Mutating a nanobody against a coiled-coil protein

The target is a coiled coil domain-containing protein from Sulfurospirillum, possibly a single domain of it. Its sequence is: MSDKELYIQKIQSEINEWKAQIELFRAKASSATADAKISINNNIKAFEEKVEEGKAKLEELSKSTESTFDSMKKTFETKWEIIKTAIKDTTKKLNA

The site lies on helices, in two stretches of the target, S39 to E53 and T78 to K93. It mixes nonpolar side chains such as F47, I82 and A86 with polar and charged ones such as N43, K50 and D89.

The binder is a 112-residue nanobody with the starting sequence: EVQLVESGGGLVQAGGSLRLSCVASGIINSLQYAAWYRQPPGNERDWVATITLATEKYADSVKGRFTVSRDNAKNTLYLQMNSLEPEDTATYYCWDLLADIWGQGTLVTVSS

The two are predicted to dock like this:
Amino acid sequence: MSDKELYIQKIQSEINEWKAQIELFRAKASSATADAKISINNNIKAFEEKVEEGKAKLEELSKSTESTFDSMKKTFETKWEIIKTAIKDTTKKLNA
Amino acid sequence: EVQLVESGGGLVQAGGSLRLSCVASGIINSLQYAAWYRQPPGNERDWVATITLATEKYADSVKGRFTVSRDNAKNTLYLQMNSLEPEDTATYYCWDLLADIWGQGTLVTVSS
Repeated sequence: MSDKELYIQKIQSEINEWKAQIELFRAKASSATADAKISINNNIKAFEEKVEEGKAKLEELSKSTESTFDSMKKTFETKWEIIKTAIKDTTKKLNA
Repeated sequence: EVQLVESGGGLVQAGGSLRLSCVASGIINSLQYAAWYRQPPGNERDWVATITLATEKYADSVKGRFTVSRDNAKNTLYLQMNSLEPEDTATYYCWDLLADIWGQGTLVTVSS
């Protein structure tokens, strides 16, 4: 499996993990106070948008040539790690 | 319209310190998931630091020297930069994840 294919598999797995974490956020919202519910729902909406953006970026990356892959990957990663961190941190906060 | 405005940049000697501010105006999510990036002259924008609800993360090149923080009451994100090096010379940008917007940037120049 090429380096590009391995990277795309990694990102797809992370997208699937995010979807699962978003479902946990929905469950927390159902039992939250009114104020916490509003905050959780706003985060859910934003994270769903980021999941859809990630899927679109992944498709662009999968179509890249070998000569452009490293540059596109680097650009993609500038925001990807922040989004991943934000979702994981929110999950930990809600579980604590 | 939502805007981010960075300030606090300037010329500083190596080893010195600066504190950058990023003020959010308009309707935004209070910079709850936000980051600092920097763009050295002639280079691409690089990640510097991230702040979320409970986590602060830093690029290896700035760990131990830079601290990101947030004042929710003022809708302001901060970057405290200590022990500055010439390699830290760049235009610094803040970015809000939920709104997906950038500020206009503030220039930091570190002279040897």

Residues are numbered sequentially along each chain, not by an antibody scheme. Each mutant is made from the best design so far, called the working design, and compared with it. All structures and rankings here are computed, with no experiment behind them.

What does Y33F do in the binder's CDR1 loop? The mutant ranks better and becomes the working design. The tyrosine hydrogen-bonds to the target's N43 and T90 and lies against N43, F47 and A86. Phenylalanine gives up the hydrogen bonds but keeps its ring against F47 and A86. In this partly nonpolar spot, the hydroxyl may not repay the cost of leaving water.

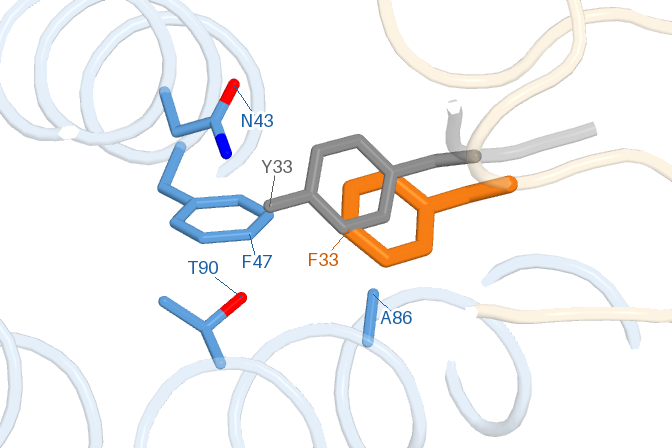
Y33F near the target's N43, F47, A86 and T90, with the old side chain gray, the new one orange and target residues blue. Here and below, any dashes link polar atoms that lie close in one sampled model; the description keeps to bonds found in a majority of the models.

How does F33V fare together with T55H in CDR2? It ranks far worse, and no reliable bound structure emerges. In the working design, F33 covers the target's F47 and A86, while T55 touches T85 and hydrogen-bonds to D89. Valine may be too short to replace the ring, or histidine too bulky to replace threonine, but the pair cannot be separated.

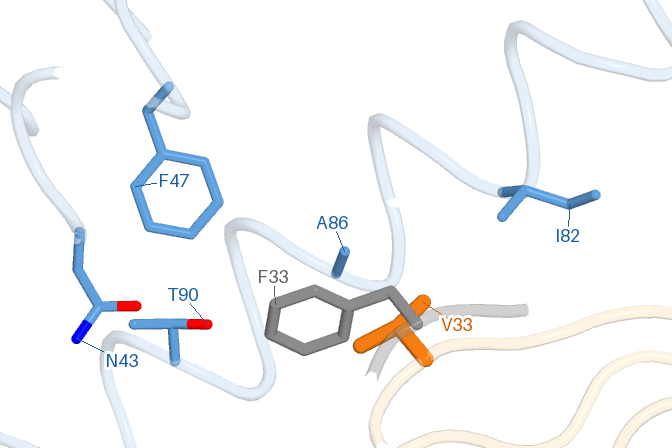
F33V with the target's N43, F47, I82, A86 and T90.

What happens with T52S in CDR2 and D100F in CDR3? Predicted binding is greatly reduced, and the binder cannot be placed with confidence. T52 normally rests on the target's T85 and hydrogen-bonds to D89. D100 forms salt bridges with the target's K50 and K79, despite the like charge of E53 nearby. Removing an acid from between lysines is a plausible cause, though the lost threonine methyl may also matter.

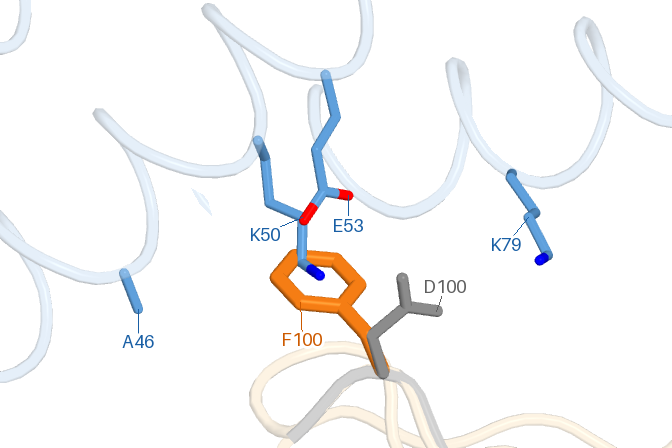
D100F, laid onto the earlier design's pose, with the target's A46, K50, E53 and K79.

Does I28V in CDR1 make a difference? The ranking is essentially unchanged, so I28 stays. Neither side chain makes lasting contact with the target at this stage, which fits the small effect of trimming one carbon.

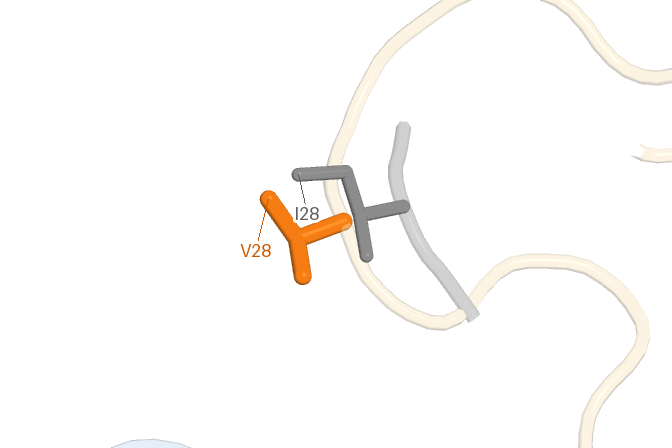
I28V, with no target residue close enough to be drawn.

What about T50S in CDR2? This mutant is expected to be a stronger binder and is carried forward. Threonine and serine both sit against the target's I82, so the contacts do not explain the gain. A smaller side chain may simply fit more comfortably there.

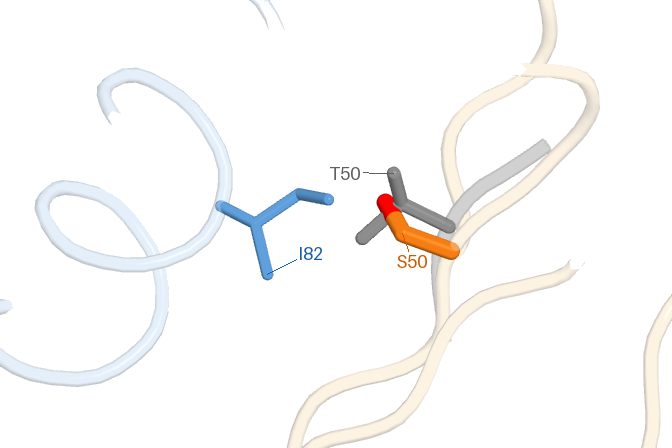
T50S beside the target's I82.

How do L53M in CDR2 and L98N in CDR3 perform together? The mutant ranks higher, and both mutations join the working design. Methionine keeps leucine's contacts with the target's D89 and K93 and also reaches T90. Asparagine stays against the target's A46 and adds a hydrogen bond to N43. Meanwhile, the binder's N29 gains hydrogen bonds to the side chain and backbone of S39, and its Q32 bonds to N43. This network of amides seems well suited to the polar end of the site, but neither mutation can be credited alone.

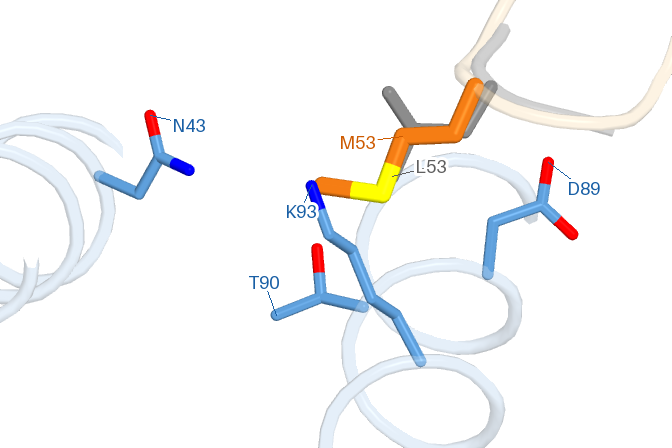
L53M with the target's N43, D89, T90 and K93.

What is the effect of A54I in CDR2? The mutant ranks about the same and is not kept. Alanine only grazes the target's D89, whereas isoleucine lies against D89 and K92 and makes a backbone hydrogen bond to D89. The binder's framework residue Y37 also picks up contact with I82. Added contact does not necessarily raise a ranking.

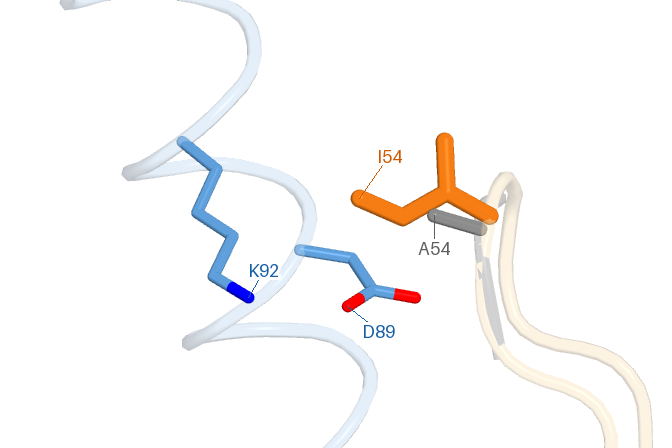
A54I with the target's D89 and K92.

And E56I, in the same loop? Predicted binding is about unchanged, and E56 remains. Neither residue engages the target consistently, which probably explains why losing a charge matters so little. A new contact between the binder's L97 and the target's F47 brings no evident benefit.

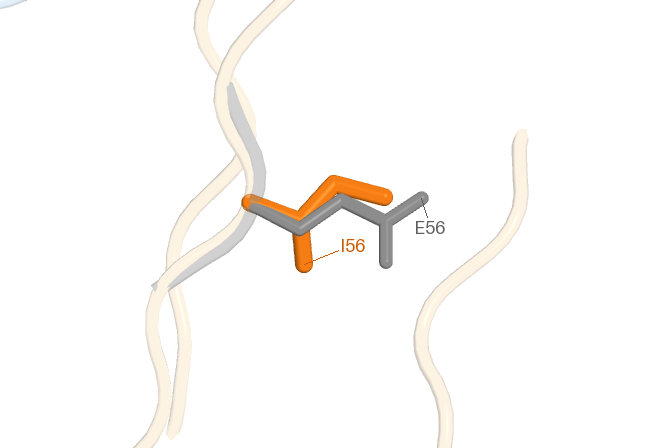
E56I, with no target residue near enough to be shown.

What does I28T do? It ranks worse. In the current working design, I28 rests against the target's N42, and threonine loses that contact, although the binder's Y37 gains one with I82. Valine was tolerated before I28 touched the target, so the difference could reflect either threonine's polarity or the loop's new role.

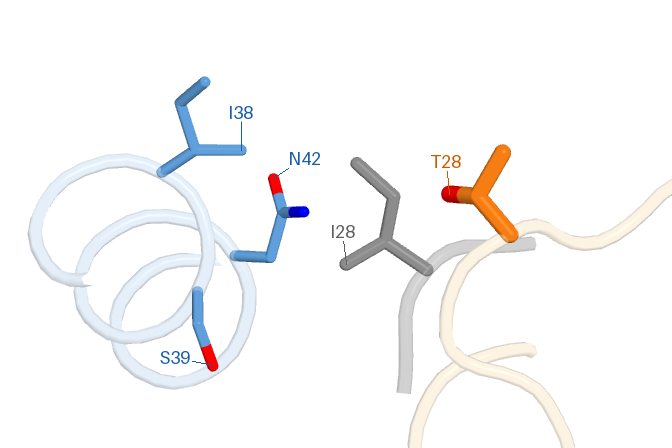
I28T near the target's I38, S39 and N42.

How does K57T in CDR2 compare? This mutant is expected to be a weaker binder. The long lysine hydrogen-bonds to the target's T85, which threonine apparently cannot reach. The framework contacts shift too: the binder's W47 leaves the target's T78, while Y37 moves its hydrogen bond to the T78 backbone and touches I82.

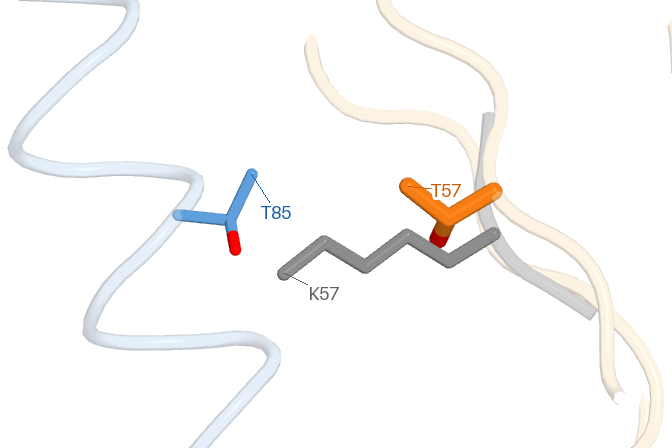
K57T with the target's T85.

What follows from Q32L combined with F33Y? The mutant ranks far lower, without a dependable bound arrangement. Leucine cannot make Q32's hydrogen bond to the target's N43, and tyrosine returns a hydroxyl to the ring that now lies against N43, F47 and A86. Either mutation could be responsible.

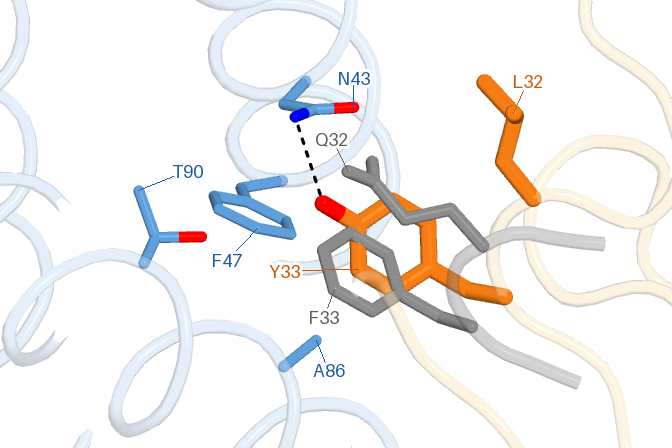
F33Y and Q32L with the target's N43, F47, A86 and T90.

What if F33Y is paired with N98F? Predicted binding is sharply reduced. Y33 keeps contact only with the target's A86. F98 lies against the target's A46 and F47 but cannot hydrogen-bond to N43, and the binder's N29 loses its bonds to S39 and N43. L97 gains a backbone hydrogen bond to the target's K50, which seems poor compensation for the disrupted polar network.

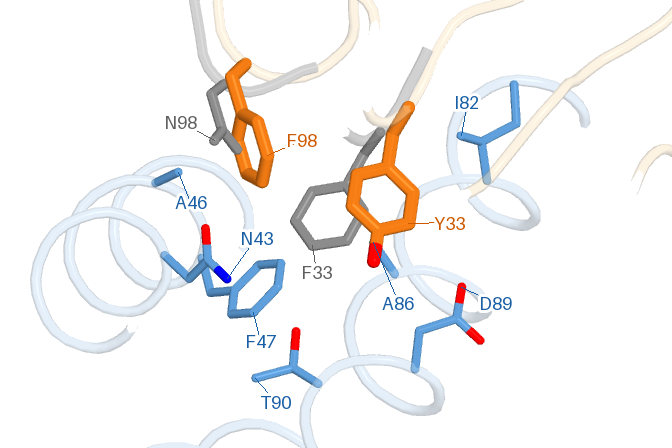
F33Y and N98F among target residues including N43, A46, F47 and A86.

And F33Y with N98L? This mutant also ranks far worse. Y33 holds on to the target's F47 and A86 and hydrogen-bonds to T90, but L98 only brushes N43, A46 and F47. N29 again loses its bonds to S39 and N43. Both nonpolar replacements of N98 thus accompany the same breakdown, suggesting that its amide supports the network, although F33Y is present in both and may contribute.

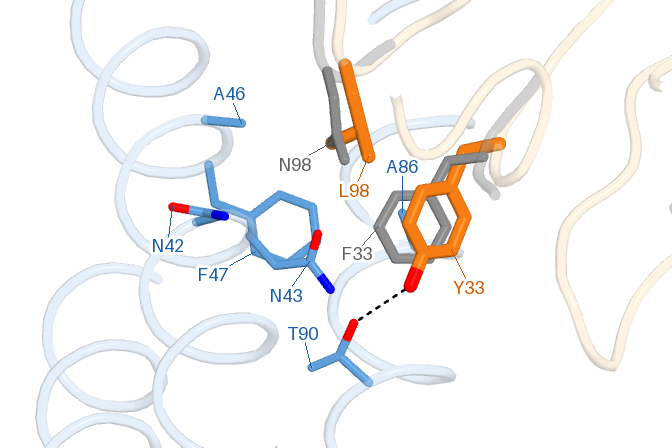
F33Y and N98L among target residues including N43, A46, F47 and T90.

How does I28K fare? It is expected to be a much weaker binder. Like threonine, lysine loses contact with the target's N42 while the binder's Y37 gains I82. Here, however, neighboring N29 also loses its hydrogen bonds to S39 and N43. With valine tolerated earlier and both polar residues ranking lower, a nonpolar side chain at 28 may help hold CDR1 in place.

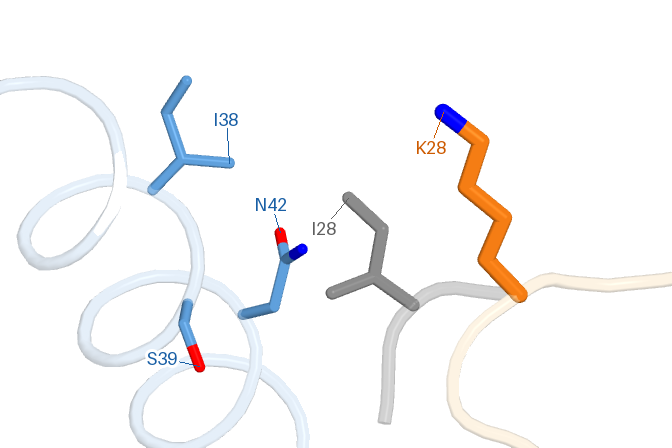
I28K near the target's I38, S39 and N42.

What do S30G in CDR1 and A54I do together? The mutant ranks better and replaces the working design. I54 again lies against the target's D89 and K92, with a backbone hydrogen bond to D89. Since A54I alone made little difference, the gain points to S30G, by itself or in concert with I54. Neither serine nor glycine keeps contact with the target, so the reason is unclear, though glycine may let the loop adopt an easier backbone shape.

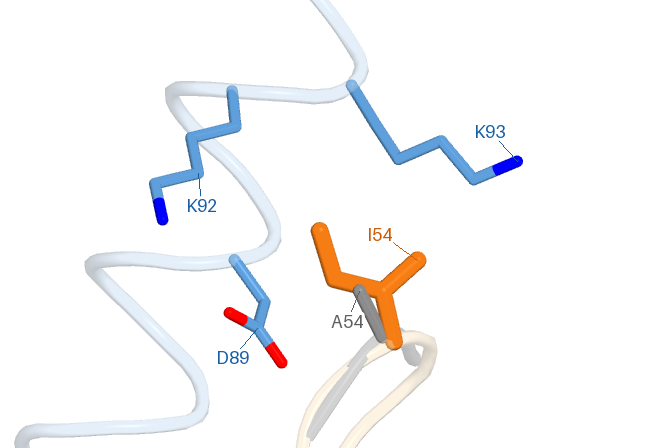
A54I with the target's D89, K92 and K93.

What comes of T52S with L97I in CDR3? The mutant ranks far lower, and both mutations are dropped. S52 still hydrogen-bonds to the target's D89 and now lies against it, but loses threonine's contacts with T85 and A86. I97 touches the same target residues as leucine, F47, K50 and I83, yet the adjacent N98 loses N43 and A46. A new salt bridge from the binder's D46 to the target's K74 does not offset the drop. Both mutants carrying T52S fare badly, which casts suspicion on it, but isoleucine's different branching could also disturb CDR3.

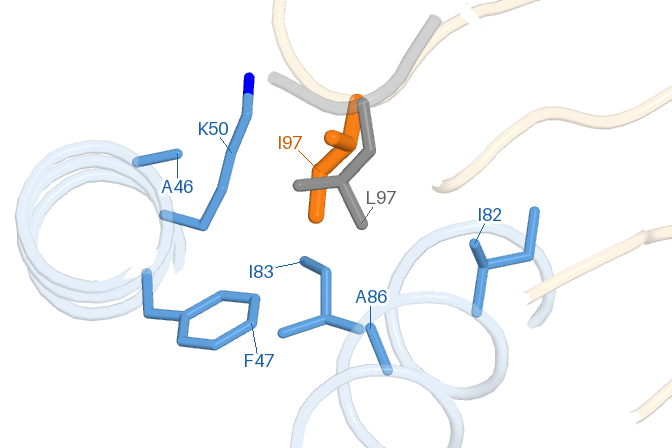
L97I with the target's A46, F47, K50, I82, I83 and A86.

The best design overall carries S30G, Y33F, T50S, L53M, A54I and L98N. It ranks far better than the start, and its predicted interface is moderately confident. Its sequence is: EVQLVESGGGLVQAGGSLRLSCVASGIINGLQFAAWYRQPPGNERDWVASITMITEKYADSVKGRFTVSRDNAKNTLYLQMNSLEPEDTATYYCWDLNADIWGQGTLVTVSS

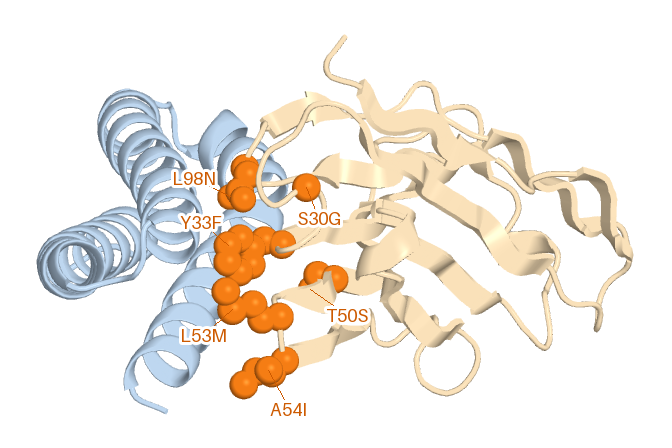
The whole final complex, with the target pale blue, the binder pale orange and side chains that differ from the start as orange spheres.

For this target, the predictions favor nonpolar cover over the middle of the site. The binder's F33 and L97 cover the target's F47, A86 and I83, with phenylalanine preferred to tyrosine at 33. The binder's small S50 and its W95 meet I82. The framework residues Y37, W47 and W102 contact T78 and K79, though these and W95 are untested by mutation.

Around that center, the predictions favor matched polar groups. The binder's amides at 29, 32 and 98 bond to the target's S39 and N43, with nonpolar I28 alongside and glycine at 30. Its T52, T55 and I54 backbone bond to the target's D89, flanked by M53, while the long K57 reaches T85. Its acidic D100 pairs with the target's K50 and K79.

The clearest changes to avoid are threonine or lysine at binder position 28 and shortening K57 to threonine. Evidence from paired mutations also argues, less firmly, against nonpolar residues at 32, 98 or 100, valine at 33, serine at 52, histidine at 55 and isoleucine at 97.